# Editing a minibinder against mannosylfructose-phosphate synthase

A tyrosine on a helix of mannosylfructose-phosphate synthase, from Bacillota, marks the site explored here. Beside it lies a hydrophobic stretch of the target, bordered by basic residues.

Target sequence: MIKVMHYISKMNRGGQETFIMNLYRNIDRDKVQFEFLCTEPGIGDYDAEIKELGGKIFHIDLNCIKGKIKQLDNARRLYKYLKKRTQEIQVFHIHTQHAMEAFFSSLAAKLAGVKVVIVHSHNTSSLFHVKAHKIFKYLLNVMPIERFACSEAAGKWMFGNHKFRIINNGIDVDKFKFEQSVRKKIREKMGWKDNYIIGHVGRFNAQKNHQFLIEIFNEVKNYIPEAKLILVGTGELQENIRKHVEKLKLEDKVEFLGMREDVNRLYQGMDIMCFPSLFEGLPVVLVEAQESGLSCVISETITKEIDITKLLYRVSLESDSKVWCNKICELKKYMLDRSDMTTDIRNSGYDMKEEAKEIQKIYREKVSSNDK

Starting 64-residue minibinder: MSDDEKFEKFLEIFLENMKKMFKKKGVEDFLKNEGSEENERMAKELLKEVFREFLGFDADEFFR

Computed backbone of the complex, before any changes:
């Protein structure tokens, strides 16, 4: 039995957490079992499912992490915790976007005696402390750690020119496969029968750029009167976005659906997705949308590594909202019937059933290499 | 000495060496060229010096 402790803020519905849960559902839990060490208090969205799968969730008190002194204190707290657990845990798997956190957590784990320490990069930038990130990349990258990234771009962000392994953000392919009967049912349930549905799935934060999405939709409504914008997710900027919708008098055309467990059906009800993120590591949402046969207009900054199918259409974030609107209108005019993308998704390595076998093999190999 | 006391000593030595490194080479040099081999070598030597006290003569094994 290999015990892998995932180090993460909280198991809420987000891209990296969804990847971890997709993996956890598909590993052989008789051979590999997950535990979670969370840095934020409270119950996460995935906590109940984690427990059903036989996982354990622990909390470490790091809730006031500010400045360099608090990072050192947090490293000390993590070291003390892991020192007590080092005989039980073979792999410490760190999920972070910032090299300072990665350095201190990997340092604490290595000094505590954890055999396999993995730093897993899930993003291509940080909203905060970019100078500290650049400095601590030097320290991180001389550490004896395993380096994982969801894309080449995410790996460059965290590891620079150092060797790292690409770990694809795989999905449950069968869950997202397009079926016309599912599309019919979800559109009837949601009242979308006569609408052109433009969708977005993501956290309401600065990275996902919802304010620009609303501006794009404000243009679209003038050319597609039957258009509705569907926003799935929650987040810190949600109230600001509601106010922006009200200011533009779009309340009757924009639906805020909150957190949903049926996103696989919602993709099938959508006609197009608009995804103007400022930056992304490799967004699981776009893998899911492609498996669902859903065309997406996305920001040019998103790595071309996500181009599993021909369904992704890029527009520059430097372009006016009218340019984004024109692309949406163009695609509506020439949009083809939704095709089965399952072969493309599997051949590109995004079937989590197959990816889980590979990741489990990597865990086993790294643990065996460190046994002496 | 307890493991907690050893870790506190490690942090003390780490901070001292970080201060020395920034005195010799300004913070701006580390930001100037991403991935500089010289800056990476300095970071490695810093960690080797710090780990000697904590690991004794196991520093080479740590950096394998």
């Amino acid at each position: 039995m290999i015990k892998v402790m995932h180090y993460i803020s909280k198991m809420n519905r987000g891209g990296q957490e969804t990847f971890i849960m997709n993996l956890y559902r598909n590993i052989d839990r008789d051979k590999v079992q997950f535990e979670f060490l969370c840095t934020e208090p409270g119950i996460g969205d995935y906590d109940a499912e984690i427990k059903e799968l036989g996982g354990k969730i622990f909390h470490i008190d790091l809730n006031c992490i500010k400045g360099k002194i608090k990072q050192l204190d947090n490293a000390r707290r993590l070291y003390k915790y892991l020192k007590k657990r080092t005989q039980e845990i073979q792999v410490f798997h760190i999920h972070t976007q910032h090299a300072m956190e990665a350095f201190f957590s990997s340092l604490a784990a290595k000094l505590a005696g954890v055999k396999v320490v993995i730093v897993h990069s899930h993003n291509t930038s940080s909203l905060f402390h970019v100078k500290a990130h650049k400095i601590f990349k030097y320290l991180l990258n001389v550490m004896p750690i395993e380096r994982f990234a969801c894309s080449e771009a995410a790996g460059k962000w965290m590891f620079g020119n150092h060797k790292f392994r690409i770990i694809n953000n795989g999905i449950d392919v069968d869950k997202f496969k397009f079926e016309q009967s599912v599309r019919k049912k979800i559109r009837e349930k949601m009242g979308w029968k006569d609408n052109y549905i433009i969708g977005h799935v993501g956290r309401f934060n600065a990275q996902k750029n919802h304010q620009f999405l609303i501006e794009i939709f404000n243009e679209v409504k003038n050319y597609i009167p039957e258009a509705k914008l569907i926003l799935v997710g929650t987040g810190e900027l949600q109230e600001n976005i509601r106010k922006h919708v009200e200011k533009l008098k779009l309340e009757d055309k924009v639906e805020f659906l909150g957190m949903r467990e049926d996103v696989n059906r919602l993709y099938q009800g959508m006609d197009i997705m608009c995804f103007p993120s400022l930056f992304e590591g490799l967004p699981v949402v776009l893998v899911e949308a492609q498996e669902s046969g859903l065309s997406c207009v996305i920001s040019e900054t998103i790595t071309k590594e996500i181009d599993i199918t021909k369904l992704l259409y890029r527009v520059s974030l430097e372009s006016d909202s009218k340019v984004w609107c024109n692309k949406i209108c163009e695609l509506k005019k020439y949009m083809l019937d939704r095709s089965d993308m399952t072969t493309d998704i599997r051949n590109s390595g995004y079937d989590m059933k197959e990816e889980a076998k590979e990741i489990q093999k990597i865990y086993r190999e790294k643990v065996s290499s460190n046994d002496k | 000495m307890s493991d907690d006391e050893k870790f506190e000593k490690f942090l003390e030595i780490f901070l001292e060496n970080m201060k020395k490194m920034f005195k010799k080479k300004g913070v701006e040099d580390f930001l100037k060229n991403e991935g500089s081999e010289e800056n990476e070598r300095m970071a490695k030597e810093l960690l080797k010096e710090v780990f000697r006290e904590f690991l004794g003569f196991d520093a080479d094994e740590f950096f394998r």

Every structure and binding change below comes from computation, not from laboratory measurement. Each variant is made from the incumbent, the best design so far, and compared with it. Residues named here with numbers up to 64 are the binder's, and higher numbers, such as that tyrosine, Y138, are the target's.

## D4->E

Is predicted binding gained or reduced with D4->E? Gained, and the edit is carried forward. In helix 1, both side chains lie against target K80 and form a salt bridge with it. The longer glutamate may reach the lysine more comfortably, though the contacts show no difference.

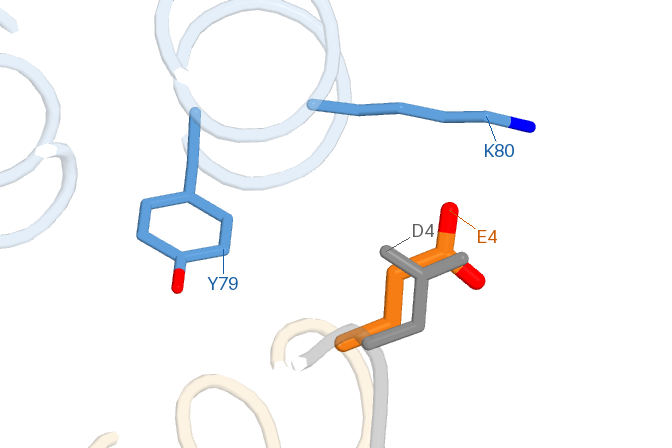
D4->E beside target Y79 and K80, with the old side chain gray, the new one orange and target residues blue. Dashes in these pictures mark polar contacts in a single prediction; a bond that most other predictions lack is treated as absent in the text.

## M18->F

Would the M18->F variant be expected to bind less well than the incumbent? No, better, so it takes over. Methionine in helix 1 meets target L139, whereas phenylalanine also reaches I135 and F136. The ring probably fills this hydrophobic patch more completely.

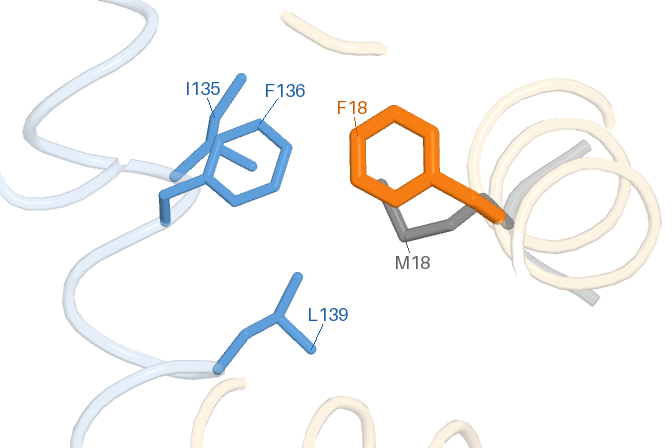
M18->F with target I135, F136 and L139.

## E8->Q + L31->A

Would the E8->Q + L31->A variant bind better or worse than the incumbent? Far worse, by prediction. Position 8 in helix 1 loses its salt bridge to target R76, although binder E4 picks one up. In helix 2, alanine keeps target K131 but loses K134. Either edit could be responsible.

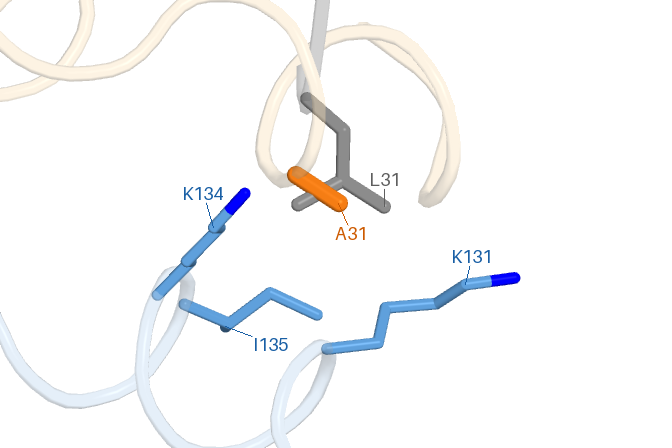
L31->A with target K131, K134 and I135.

## N33->K

Does N33->K improve predicted binding? No, it makes it much worse. This loop position only grazes target Y138 before and after, so its own contacts do not explain the drop. One possibility is that added positive charge is unwelcome near a lysine-rich target helix.

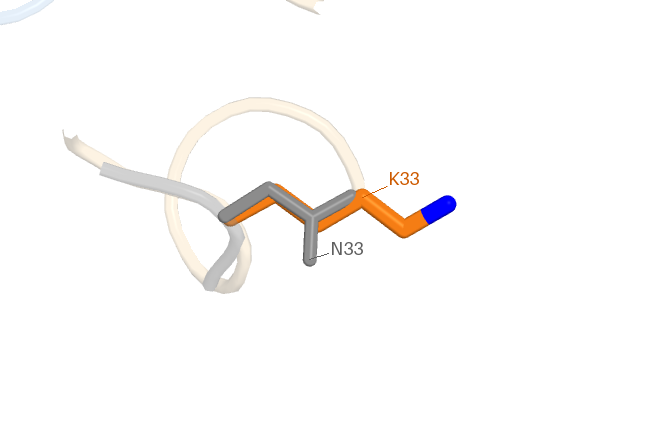
N33->K, with no target residue near enough to draw.

## F63->W

True or false: with F63->W, the binder is no longer predicted to bind as well as the incumbent. True, by a wide margin. Phenylalanine in helix 4 rests on target V142, while tryptophan only brushes V142 and P144. Salt bridges to target K131 and K134 also vanish elsewhere, so the cost may not be purely local.

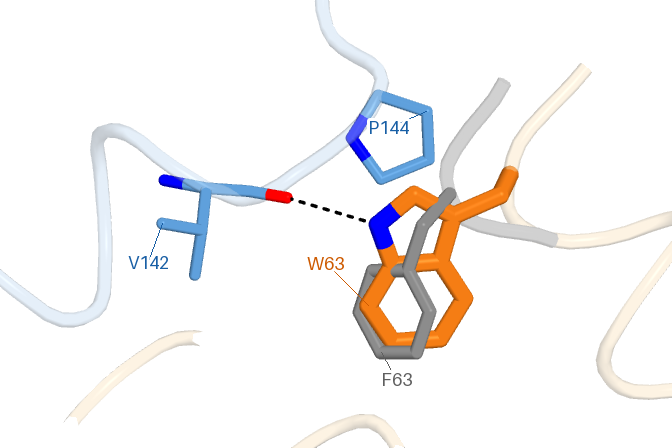
F63->W with target V142 and P144.

## L46->Y + L47->Y

Is it true that L46->Y + L47->Y would leave binding unaffected? No, predicted binding drops sharply. In helix 3, L46 skims target L139, while L47 nestles against F103, L139 and V142. The variant cannot be placed reliably on the target. Bulky, hydroxyl-bearing rings may crowd this nonpolar patch, but neither edit is tested alone.

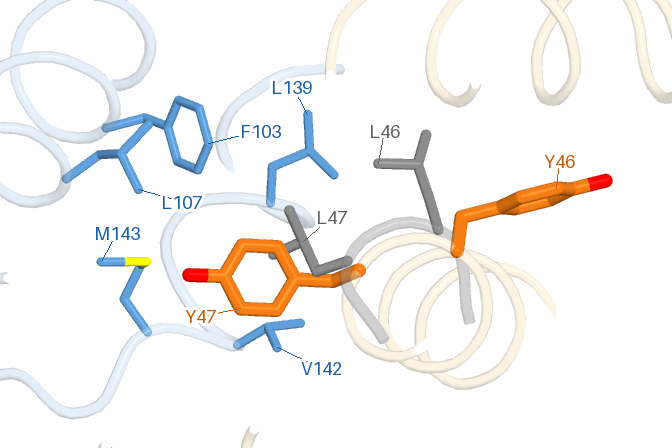
L46->Y + L47->Y with target F103, L107, L139, V142 and M143.

## F30->L

Is computed binding gained or reduced with F30->L? Greatly reduced. Phenylalanine in helix 2 spans target I135 and Y138. Leucine stays on Y138 and adds a backbone hydrogen bond to it, but lets go of I135, and salt bridges to K131 and K134 disappear elsewhere. The broader ring may help seat this segment.

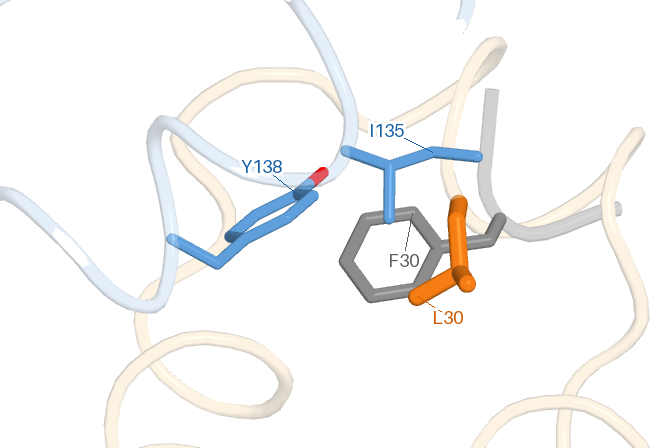
F30->L with target I135 and Y138.

## F14->A

Would the F14->A variant be expected to bind less well than the incumbent? Yes, far less well. From helix 1, F14 presses against target F103, F104 and L139. With alanine, no dependable binding arrangement emerges, plausibly because removing the ring leaves a hole in the hydrophobic center of the interface.

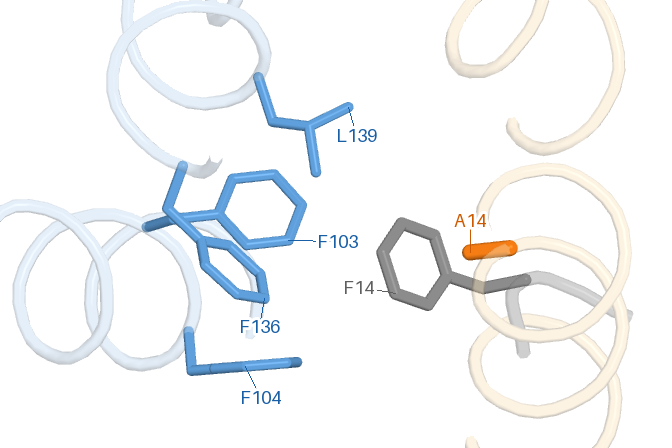
F14->A with target F103, F104, F136 and L139.

## E40->Y + K48->N

Would the E40->Y + K48->N variant bind better or worse than the incumbent? Better, by prediction, and both helix 3 edits are kept. Glutamate lies on target Y138 and hydrogen-bonds to H162, whereas tyrosine sits against both rings. Position 48 has no lasting target contact either way. Aromatic packing is a plausible benefit, but neither edit can be credited separately.

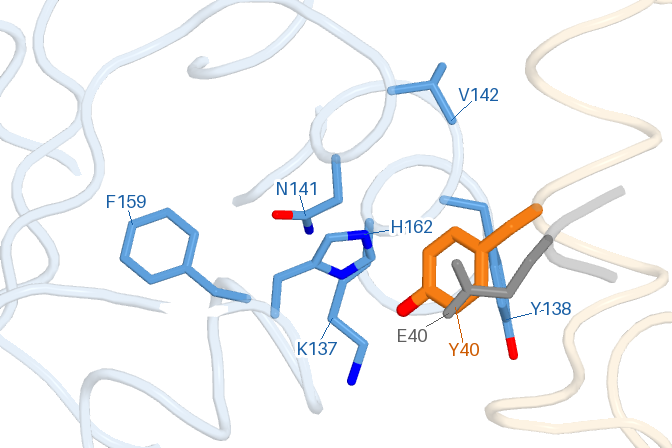
E40->Y with target residues including Y138 and H162.

## K44->D

Does K44->D improve modelled binding? No, it makes it far worse. Lysine in helix 3 leans on target V142, which aspartate scarcely reaches. A short, acidic side chain probably cannot replace the long hydrocarbon stem of lysine, and the charge reversal may matter too.

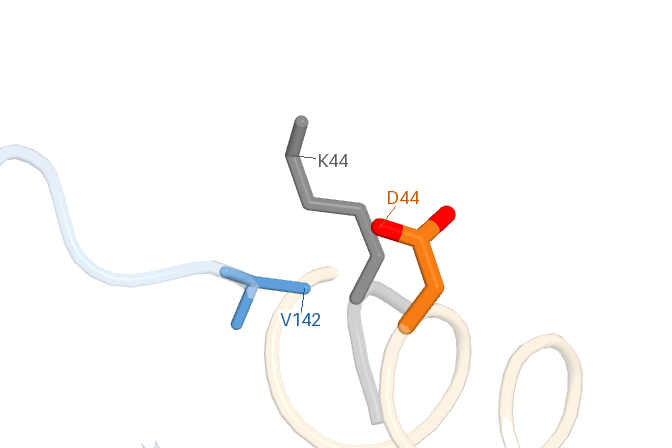
K44->D with target V142.

## L11->M + N39->I

True or false: with L11->M + N39->I, predicted binding falls short of the incumbent's. True, far short. L11 in helix 1 contacts target L72, and N39 in helix 3 contacts Y138. The variant's placement is too uncertain to describe new contacts, so the cause cannot be traced to either edit.

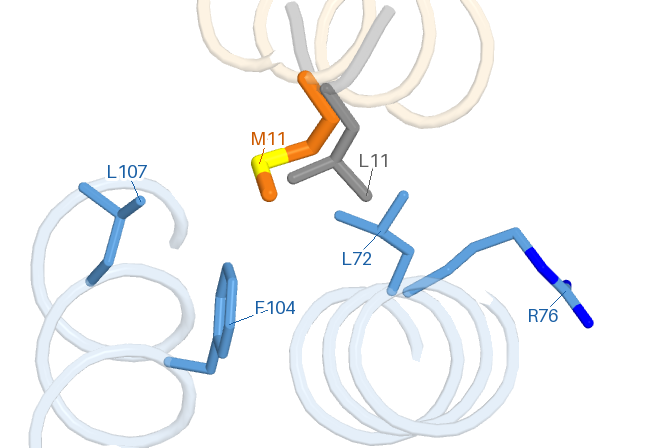
L11->M with target L72, R76, F104 and L107.

## F7->R

Is it true that F7->R would leave binding unaffected? No, computed binding falls steeply. Phenylalanine in helix 1 sits among target A75, R76, Y79, A108 and L111. Arginine retains Y79 and L111 and hydrogen-bonds to the L111 backbone, but brings its positive charge close to K83. Lost packing and repulsion probably outweigh the new bond.

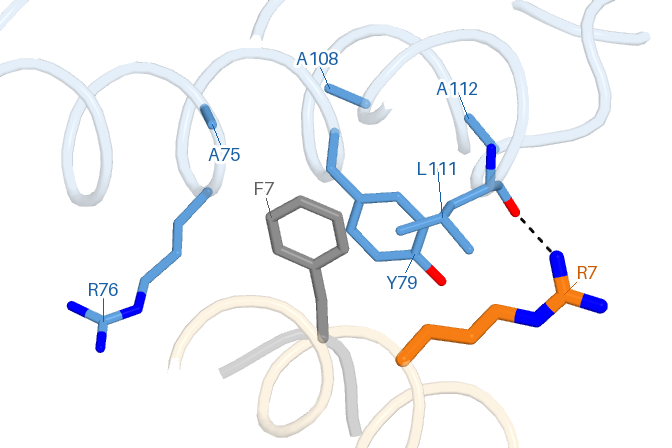
F7->R with target A75, R76, Y79, A108, L111 and A112.

## D3->H + F14->M

Is predicted binding gained or reduced with D3->H + F14->M? Heavily reduced. In helix 1, D3 touches target Y79 and K83, while F14 meets F103, F104 and L139. The variant yields no trustworthy complex. Losing the ring would fit the F14->A result, though D3->H may contribute.

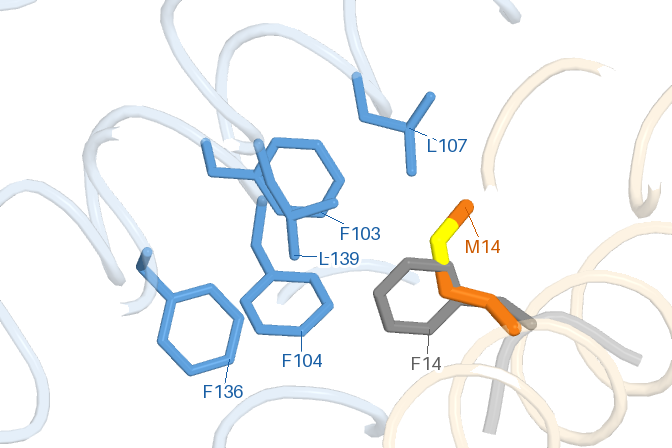
F14->M with target F103, F104, L107, F136 and L139.

## K44->I

Would the K44->I variant be expected to bind less well than the incumbent? Yes, much less well. Isoleucine preserves the helix 3 contact with target V142, so the contacts offer no explanation. Together with K44->D, this suggests that the length or charge of lysine matters beyond simply touching V142.

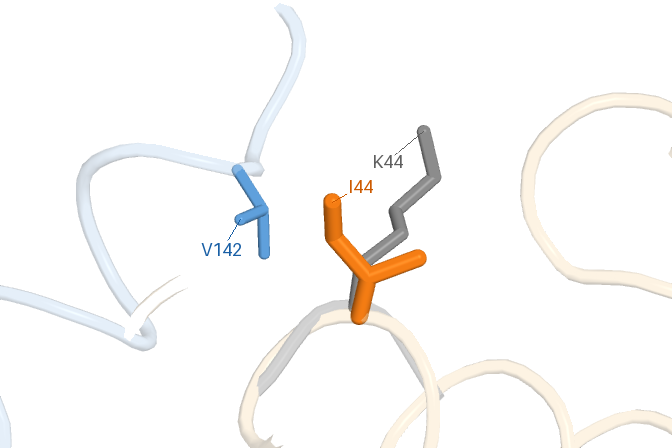
K44->I with target V142.

## Y40->W

Would the Y40->W variant bind better or worse than the incumbent? Much worse, as modelled. Tryptophan in helix 3 keeps target Y138 and H162 and adds N141, which leaves the drop unexplained. The larger ring may fit less comfortably despite touching more of the target.

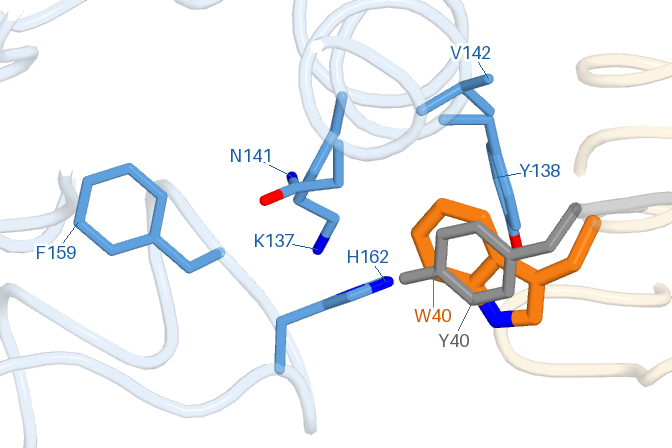
Y40->W with target residues including Y138, N141 and H162.

## F22->M + F63->W

Does F22->M + F63->W improve predicted binding? Yes, and both edits are kept. Methionine in helix 1 maintains the contact with target I135. In helix 4, tryptophan holds P144 but gives up K110 and M143. Elsewhere, binder F57 gains target Y79, Y40 gains V142, and N33 regains a backbone hydrogen bond to Y138.

F63->W alone fares badly in an earlier incumbent, so its effect may depend on context. That design also lacks E40->Y + K48->N, so the difference cannot be assigned to F22->M.

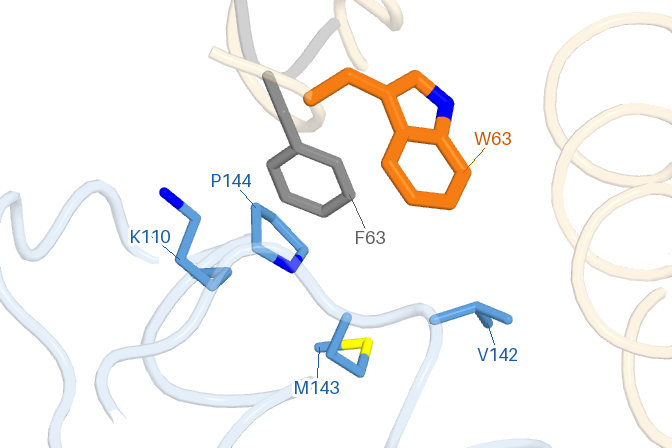
F63->W with target K110, V142, M143 and P144.

## D4->E + M18->F + F22->M + E40->Y + K48->N + F63->W

Which design is best overall? The one carrying these edits, which is predicted to bind far better than the start and has a confidently modelled interface.

Final sequence: MSDEEKFEKFLEIFLENFKKMMKKKGVEDFLKNEGSEENYRMAKELLNEVFREFLGFDADEFWR

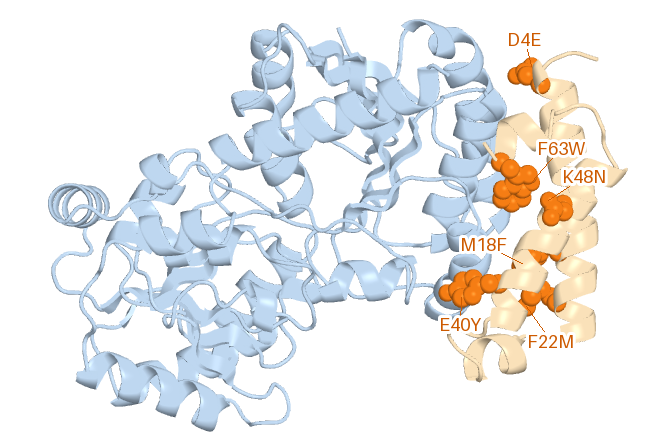
The final complex, with the target pale blue, the binder pale orange and side chains that differ from the start as orange spheres.

## What does this target want from a binder?

The predictions favor an aromatic face on binder helix 1: F7 against target Y79 and L111, F14 against F103, F104 and L139, and F18 against I135, F136 and L139. Along the edge, they favor acidic E4 and E8, paired with target K80 and R76.

Around target Y138, the preferred design supplies F30, N39, Y40 and loop backbone hydrogen bonds, with K44 on target V142 and L47 on F103. M22, Y40, N48 and W63 enter only through paired edits, so their individual benefits remain uncertain.

The predictions argue against shrinking F14 or F30, adding positive charge at 7 or 33, replacing K44 with aspartate or isoleucine, enlarging Y40 to tryptophan, and placing tyrosines at both 46 and 47. They appear to reward side chains that match each patch in shape and charge, and extra bulk or hydrophobicity alone is not enough.